Q: The target is the chemotaxis phosphatase CheX from Granulicella: MTLTDLATPENLEAQIAVATQAFAILAGMEVFPSPPNHAADDDQAAISARIQYMGESQGSLRIECSPSIAFTFTHLVMGVETPGAFNSDVGDAVGELINTIGGNLKGLLSCDTRIDTPEVFAKASEMEVMAPHMQLSCLHFDSAFGAFRLVLSTDFKKDVRGRRVREKKA

The starting binder is a nanobody, numbered sequentially along its chain: QVQLAESGGGLVQPGGSLRLSCSASGGTDFLYYYGWYRQAPGKQRELVASIFSLKKPITNYADSVKGRFTISRDNVEKRVYLEMNNLKPEDTAVYYCNALDPLNEYWGQGTQVTVSS

Structure prediction before any mutation:
């Protein structure tokens, strides 16, 4: 299937399952889908991670976590004291998280799809430099320890046979 | 243009029951999430219950309504229900239907629920 197909209702369920299972398997942490919480969704402080899909499926998957869920997740996965700020343990833990989610979703895409090494950022604004893209889905999740969102995007690129797709520029 | 319409609100005595309905129309093929929110006078709007509009539903409830309220949906009719039992005066509010597609959020106009003796 395509990246666009992952945003259909049937495959949103797959995205939700992969995300909730990753938190459960890696950290024993229960997370659940939620509506947007605009007061809790201050992405200026969000700890963010991204992977790129390459090959026939071109786009990205990113996770944007409140600091509280990212630090608690790091404690549970790494066995360290709960961090009070972004550090290398947080980077490693959140990188493993997005790699697990992204890798499991890759299994639903075409067999010629690859993923790159995860990138982790202390703030979402540090991740803002990216190729032209279109968001396909933005799923929100909550837990006892904070919230996160999972964002799937496709690249504004030429189609499979080299035809150009017009870029939308400001 | 997704449009949401709530119905089933009204006046009820404490301990009574009501069933709210939310119908969705327009471009509804990608709606995956429904929520019921409520807002009492002078208070912030709060989540009451939510459900994913998928093959296998996933539900969440506010602590104040657990065991009394049940959210459900009809995938064929694109309807969402809130079954409210053992109603209390504290449940008095305007109840709003909320829905999401992957990129957008939609709201209904609300239906009044009043619980008083």
């Amino acid at each position: 299937m395509t990246l666009t197909d992952l945003a259909t209702p049937e495959n949103l369920e797959a995205q939700i399952a992969v995300a909730t299972q990753a938190f459960a398997i890696l950290a024993g942490m229960e997370v659940f889908p939620s509506p947007p919480n605009h007061a809790a969704d201050d992405d200026q402080a969000a700890i963010s991670a991204r992977i790129q899909y390459m090959g026939e499926s071109q786009g990205s998957l990113r996770i944007e976590c409140s600091p509280s869920i990212a630090f608690t997740f790091t404690h549970l996965v790494m066995g360290v004291e709960t961090p009070g700020a972004f550090n290398s343990d947080v980077g490693d833990a959140v990188g493993e998280l997005i790699n697990t989610i992204g890798g499991n979703l890759k299994g639903l895409l075409s067999c010629d799809t690859r993923i790159d090494t995860p990138e982790v950022f202390a703030k979402a604004s540090e991740m803002e430099v990216m190729a032209p893209h279109m968001q396909l889905s933005c799923l929100h999740f909550d837990s006892a320890f904070g919230a996160f969102r999972l964002v799937l995007s496709t690249d504004f690129k030429k189609d499979v046979r080299g035809r150009r797709v017009r870029e939308k520029k400001a | 243009q997704v449009q949401l319409a709530e119905s089933g609100g009204g006046l009820v005595q404490p301990g009574g029951s009501l069933r709210l309905s939310c119908s969705a129309s327009g471009g509804t093929d990608f709606l995956y999430y429904y929520g019921w929110y409520r807002q009492a006078p002078g208070k912030q709007r709060e989540l009451v219950a939510s459900i994913f509009s998928l093959k296998k539903p996933i539900t969440n409830y506010a602590d104040s309504v657990k065991g009394r309220f049940t959210i459900s949906r009809d995938n064929v009719e694109k309807r969402v229900y809130l079954e409210m039992n053992n109603l209390k005066p504290e449940d008095t509010a305007v109840y709003y239907c909320n829905a999401l597609d992957p990129l957008n959020e939609y709201w209904g106009q609300g239906t009044q629920v009043t619980v008083s003796s």

A: All structures here are models, and every effect on binding is a computed estimate that no experiment has tested.

Q: What does P102R do in the binder's CDR3?

A: It outperforms the starting design by a wide margin in silico and becomes the baseline. Proline packs against target L12 and S137 and forms a backbone-to-backbone hydrogen bond with C138. Arginine keeps all of that and adds a hydrogen bond to the backbone of target L136, which may anchor the loop more firmly along that strand. Elsewhere, binder Y32 shifts from target L12 to I16, while binder F30 and L100 lose target T8 and P36, respectively.

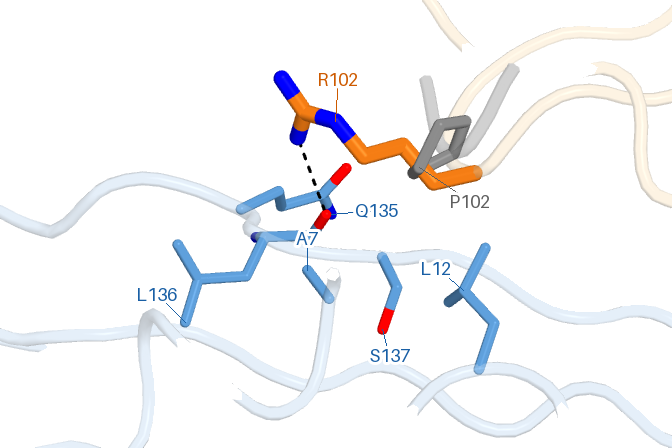
P102R is shown near target L12, L136 and S137, with the old side chain gray, the new one orange and target residues blue. Throughout, dashed lines are the polar contacts of just the one model drawn; only those that persist from model to model count as bonds in the text.

Q: How about Y32I in CDR1, L54Y and K55L in CDR2, and R102N together?

A: This variant is far inferior by the score, with no reliable binding pose. In the baseline, Y32 rests on target I16 and L139, L54 and K55 meet target E13, and R102 bonds to the strand. Any of the four mutations could be responsible.

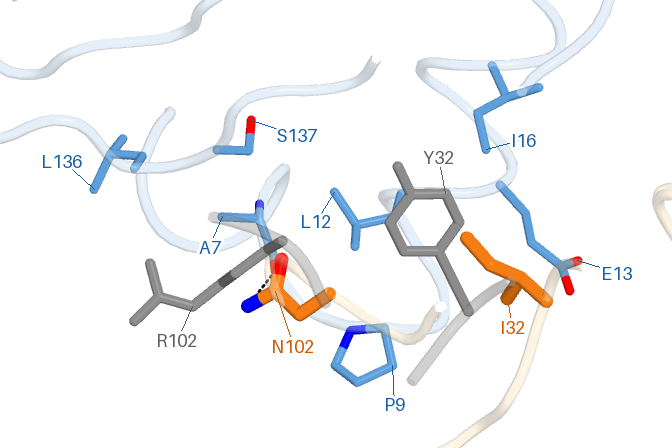
R102N and Y32I are shown with target L12, I16, L136 and S137.

Q: And L100F, in CDR3?

A: It is expected to hurt badly, and the model cannot place the binder with confidence. Leucine sits against P35 in a target loop. Phenylalanine is also hydrophobic, but its larger, rigid ring may not fit there.

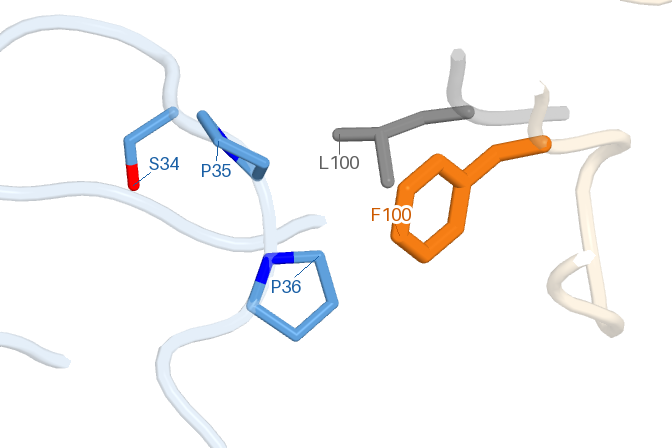
L100F is shown beside target S34, P35 and P36.

Q: What happens with F30L in CDR1?

A: The variant underperforms the baseline in silico. Both side chains touch P9 on the target's helix, so the contacts alone do not explain the drop. A flat aromatic face may cover a proline ring better than leucine does.

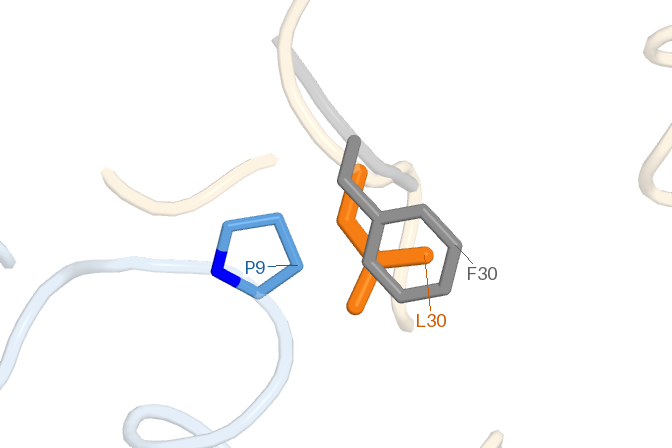
F30L is shown next to target P9.

Q: And F30V at the same position?

A: By the score, it is also inferior. Valine still reaches target P9, and binder Y32 picks up target L12. The result fits the idea that P9 favors a broad ring over a small aliphatic group.

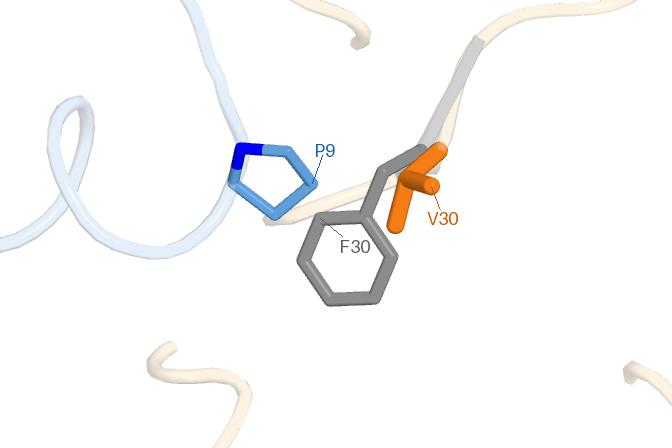
F30V is shown with target P9.

Q: What about L103I in CDR3?

A: It underperforms sharply in silico. Leucine lies against target Q135 and S137, and isoleucine keeps both and adds L136. Binder Y32 gains target L12, but binder Y33 loses target P33 and S34. Branching closer to the backbone may shift the binder away from that loop, though the local contacts show no obvious fault.

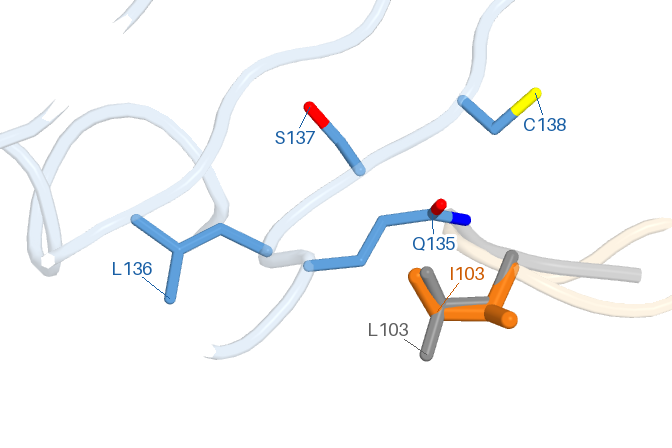
L103I is shown along target Q135, L136, S137 and C138.

Q: How does the combination of Y33I, L54W, L100I and R102H fare?

A: It is expected to hurt greatly, and no dependable pose emerges. The mutations alter contacts across the site: Y33 and L100 on the target loop around P35, L54 at target E13, and R102 on the strand. Their separate effects cannot be told apart.

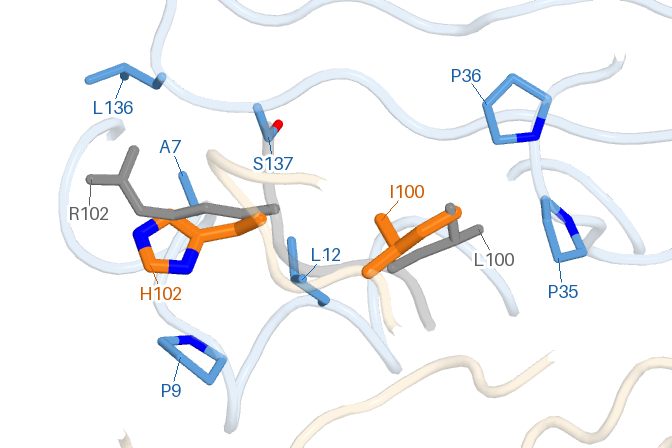
R102H and L100I are shown with target L12, P35, P36, L136 and S137.

Q: Suppose F52I and S53L in CDR2 are combined with R102P and E105Y in CDR3?

A: That variant is inferior by the score. I52 keeps target P33 but loses I16, and L53 gives up serine's hydrogen bond to target E13. Restoring proline at 102 removes the bond to target L136. Y105 stays on target P36 but lacks glutamate's bond to H38. Binder Y32 and L100 gain target L12 and S34, respectively. The lost hydrogen bonds may explain the decline, but a group result could hide a useful mutation.

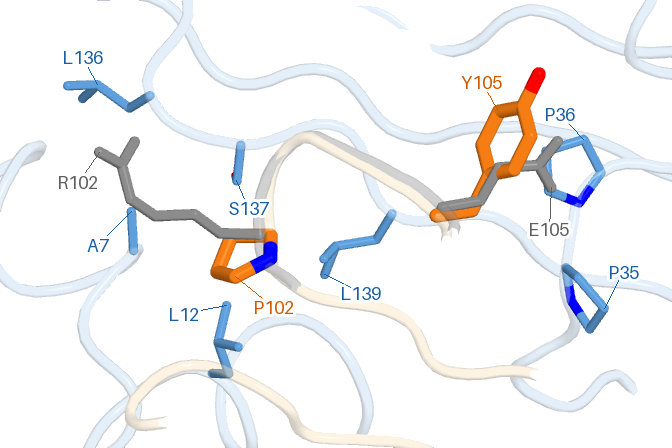
R102P and E105Y are shown with target L12, P35, P36, L136 and S137.

Q: What of Y33V, L54D, R102W and E105S together?

A: They underperform heavily in silico, leaving no trustworthy pose. The variant removes the ring lying on target P33 through P35, replaces the arginine at the strand, and shortens the side chain that bonds to target H38. It also puts an acid near target E13, where repulsion is possible. No single cause can be picked out.

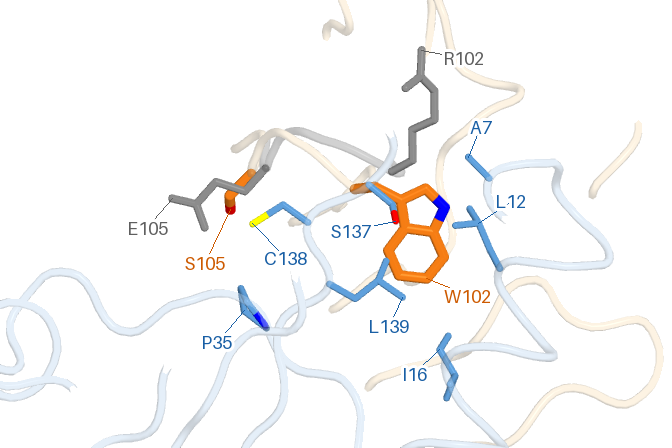
R102W and E105S are laid onto the baseline's pose, with target L12, P35, S137 and L139.

Q: What does Y32K do alone?

A: It is expected to hurt severely, and the binder's placement becomes uncertain. Tyrosine covers target I16 and L139, a hydrophobic patch spanning helix and strand. A flexible, charged lysine is probably a poor partner for that surface.

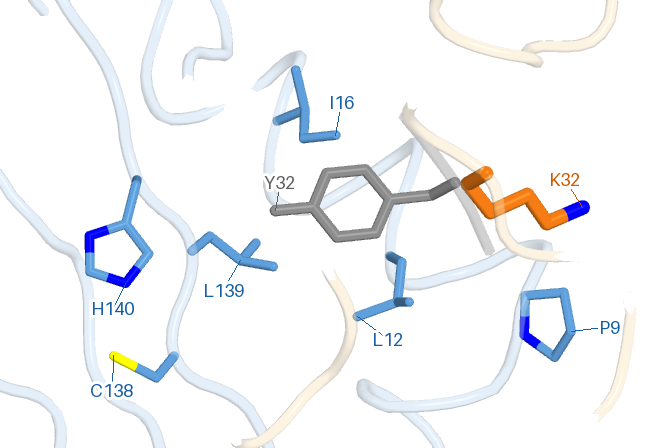
Y32K is laid onto the baseline's pose, near target L12, I16 and L139.

Q: And E105Y alone?

A: This variant is superior by the score and becomes the baseline, carrying P102R with it. Glutamate touches target P36 and hydrogen-bonds to H38. Tyrosine gives up the bond but packs against both P36 and H140, rings that suit an aromatic neighbor. Binder R102 loses target S137, while the binder's framework gains hydrogen bonds, from Y37 to target S34 and from R45 to target N37. The earlier group containing E105Y thus seems to have been held back by its other mutations.

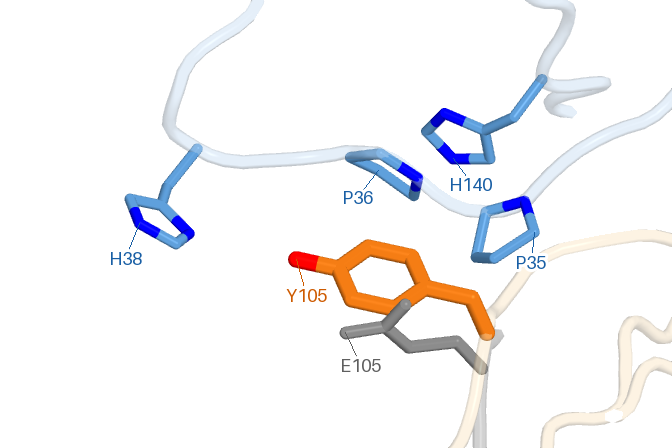
E105Y is shown among target P35, P36, H38 and H140.

Q: What about S53L alone?

A: It is far inferior by the score, with no convincing pose. Serine has no persistent target contact in this baseline, so lost contacts do not explain the result. Leucine might disturb the shape of CDR2, although the earlier group containing it did retain a pose.

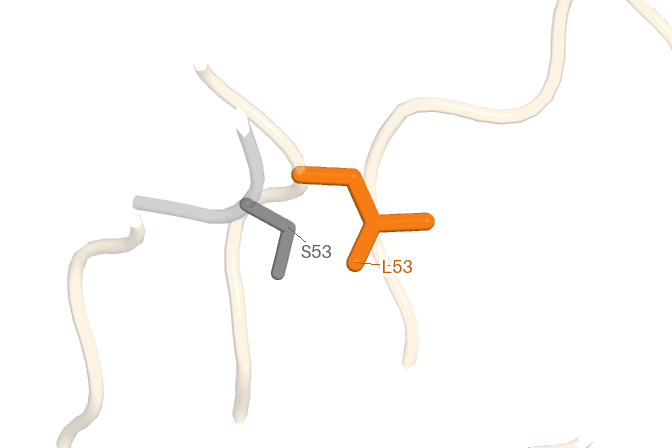
S53L is shown with no target residue close enough to be drawn.

Q: How does F30D fare?

A: It is expected to hurt. Phenylalanine rests on target P9, whereas aspartate only grazes it. A short, charged side chain offers little to a nonpolar ring, in keeping with the leucine and valine results.

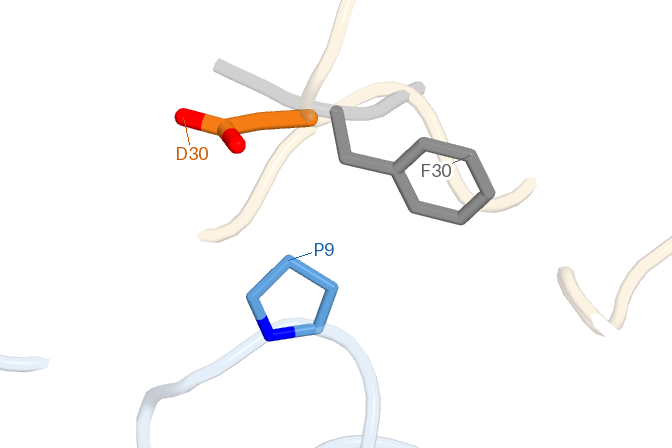
F30D is shown beside target P9.

Q: What happens with F30Y and Y33F in CDR1, plus F52L and P57V in CDR2?

A: Together they outperform the baseline in silico, and all four are carried forward. Y30 keeps a ring on target P9, and F33 covers target P33, S34 and P35 without tyrosine's hydroxyl. L52 holds target P33 but loses I16, and neither residue at 57 makes a lasting contact. Binder K55 gains packing and a backbone hydrogen bond with target E13, and binder Y105 reaches target P35. The binder may settle more snugly overall, but no one mutation can take the credit.

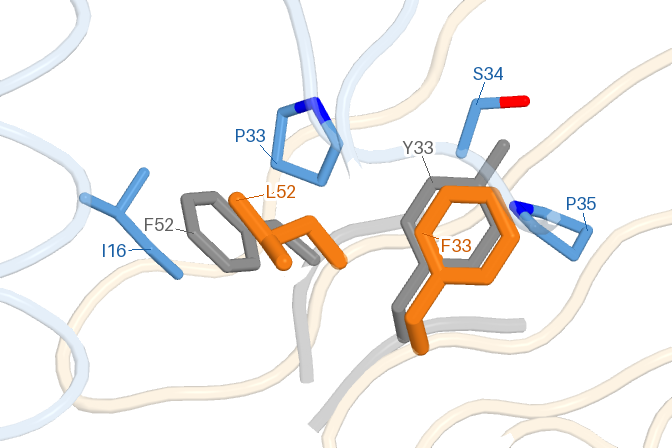
Y33F and F52L are shown with target I16, P33, S34 and P35.

Q: And Y32H?

A: It underperforms drastically in silico, and the model finds no secure pose. In this baseline, tyrosine spans target L12, I16 and L139. Histidine is aromatic but smaller and more polar. Taken with the lysine result, this suggests that the patch needs a large, mostly nonpolar face.

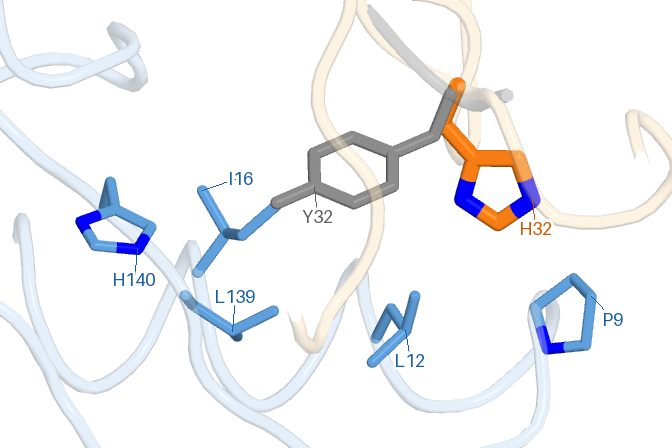
Y32H is laid onto the baseline's pose, near target L12, I16 and L139.

Q: Which design is best overall?

A: The one carrying F30Y, Y33F, F52L, P57V, P102R and E105Y. It is far superior to the start by the score, and its interface is modeled with confidence.

Its sequence is: QVQLAESGGGLVQPGGSLRLSCSASGGTDYLYFYGWYRQAPGKQRELVASILSLKKVITNYADSVKGRFTISRDNVEKRVYLEMNNLKPEDTAVYYCNALDRLNYYWGQGTQVTVSS

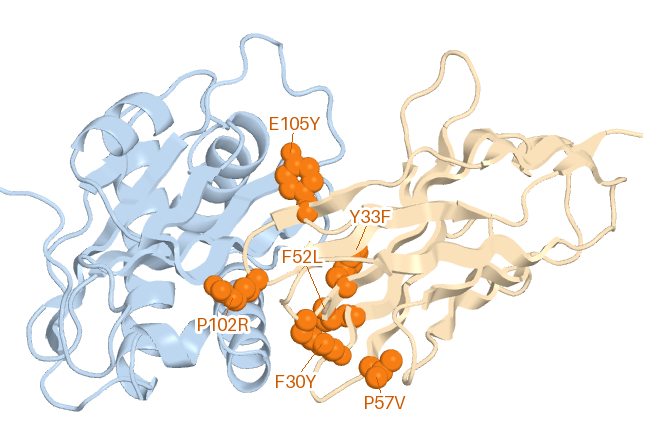
The final complex is shown with the target pale blue, the binder pale orange and the side chains that differ from the start as orange spheres.

Q: What does this target want from a binder?

A: The predictions favor aromatic rings on its nonpolar surfaces: binder position 30 on target P9, Y32 on target L12, I16 and L139, position 33 along target P33 through P35, and Y105 against target P35, P36 and H140. At the target's strand, they favor R102, which hydrogen-bonds to the backbones of L136 and C138, with leucine beside it at 103. Leucine also suits binder position 100, next to target P35. CDR2 meets target E13 through L54 and K55, and the framework adds hydrogen bonds to target S34 and N37.

In the binder, the predictions argue against lysine or histidine at 32, aliphatic or acidic replacements at 30, phenylalanine at 100, isoleucine at 103 and leucine at 53. Shape appears to matter as much as hydrophobicity, since even swapping one nonpolar side chain for another can carry a large predicted cost.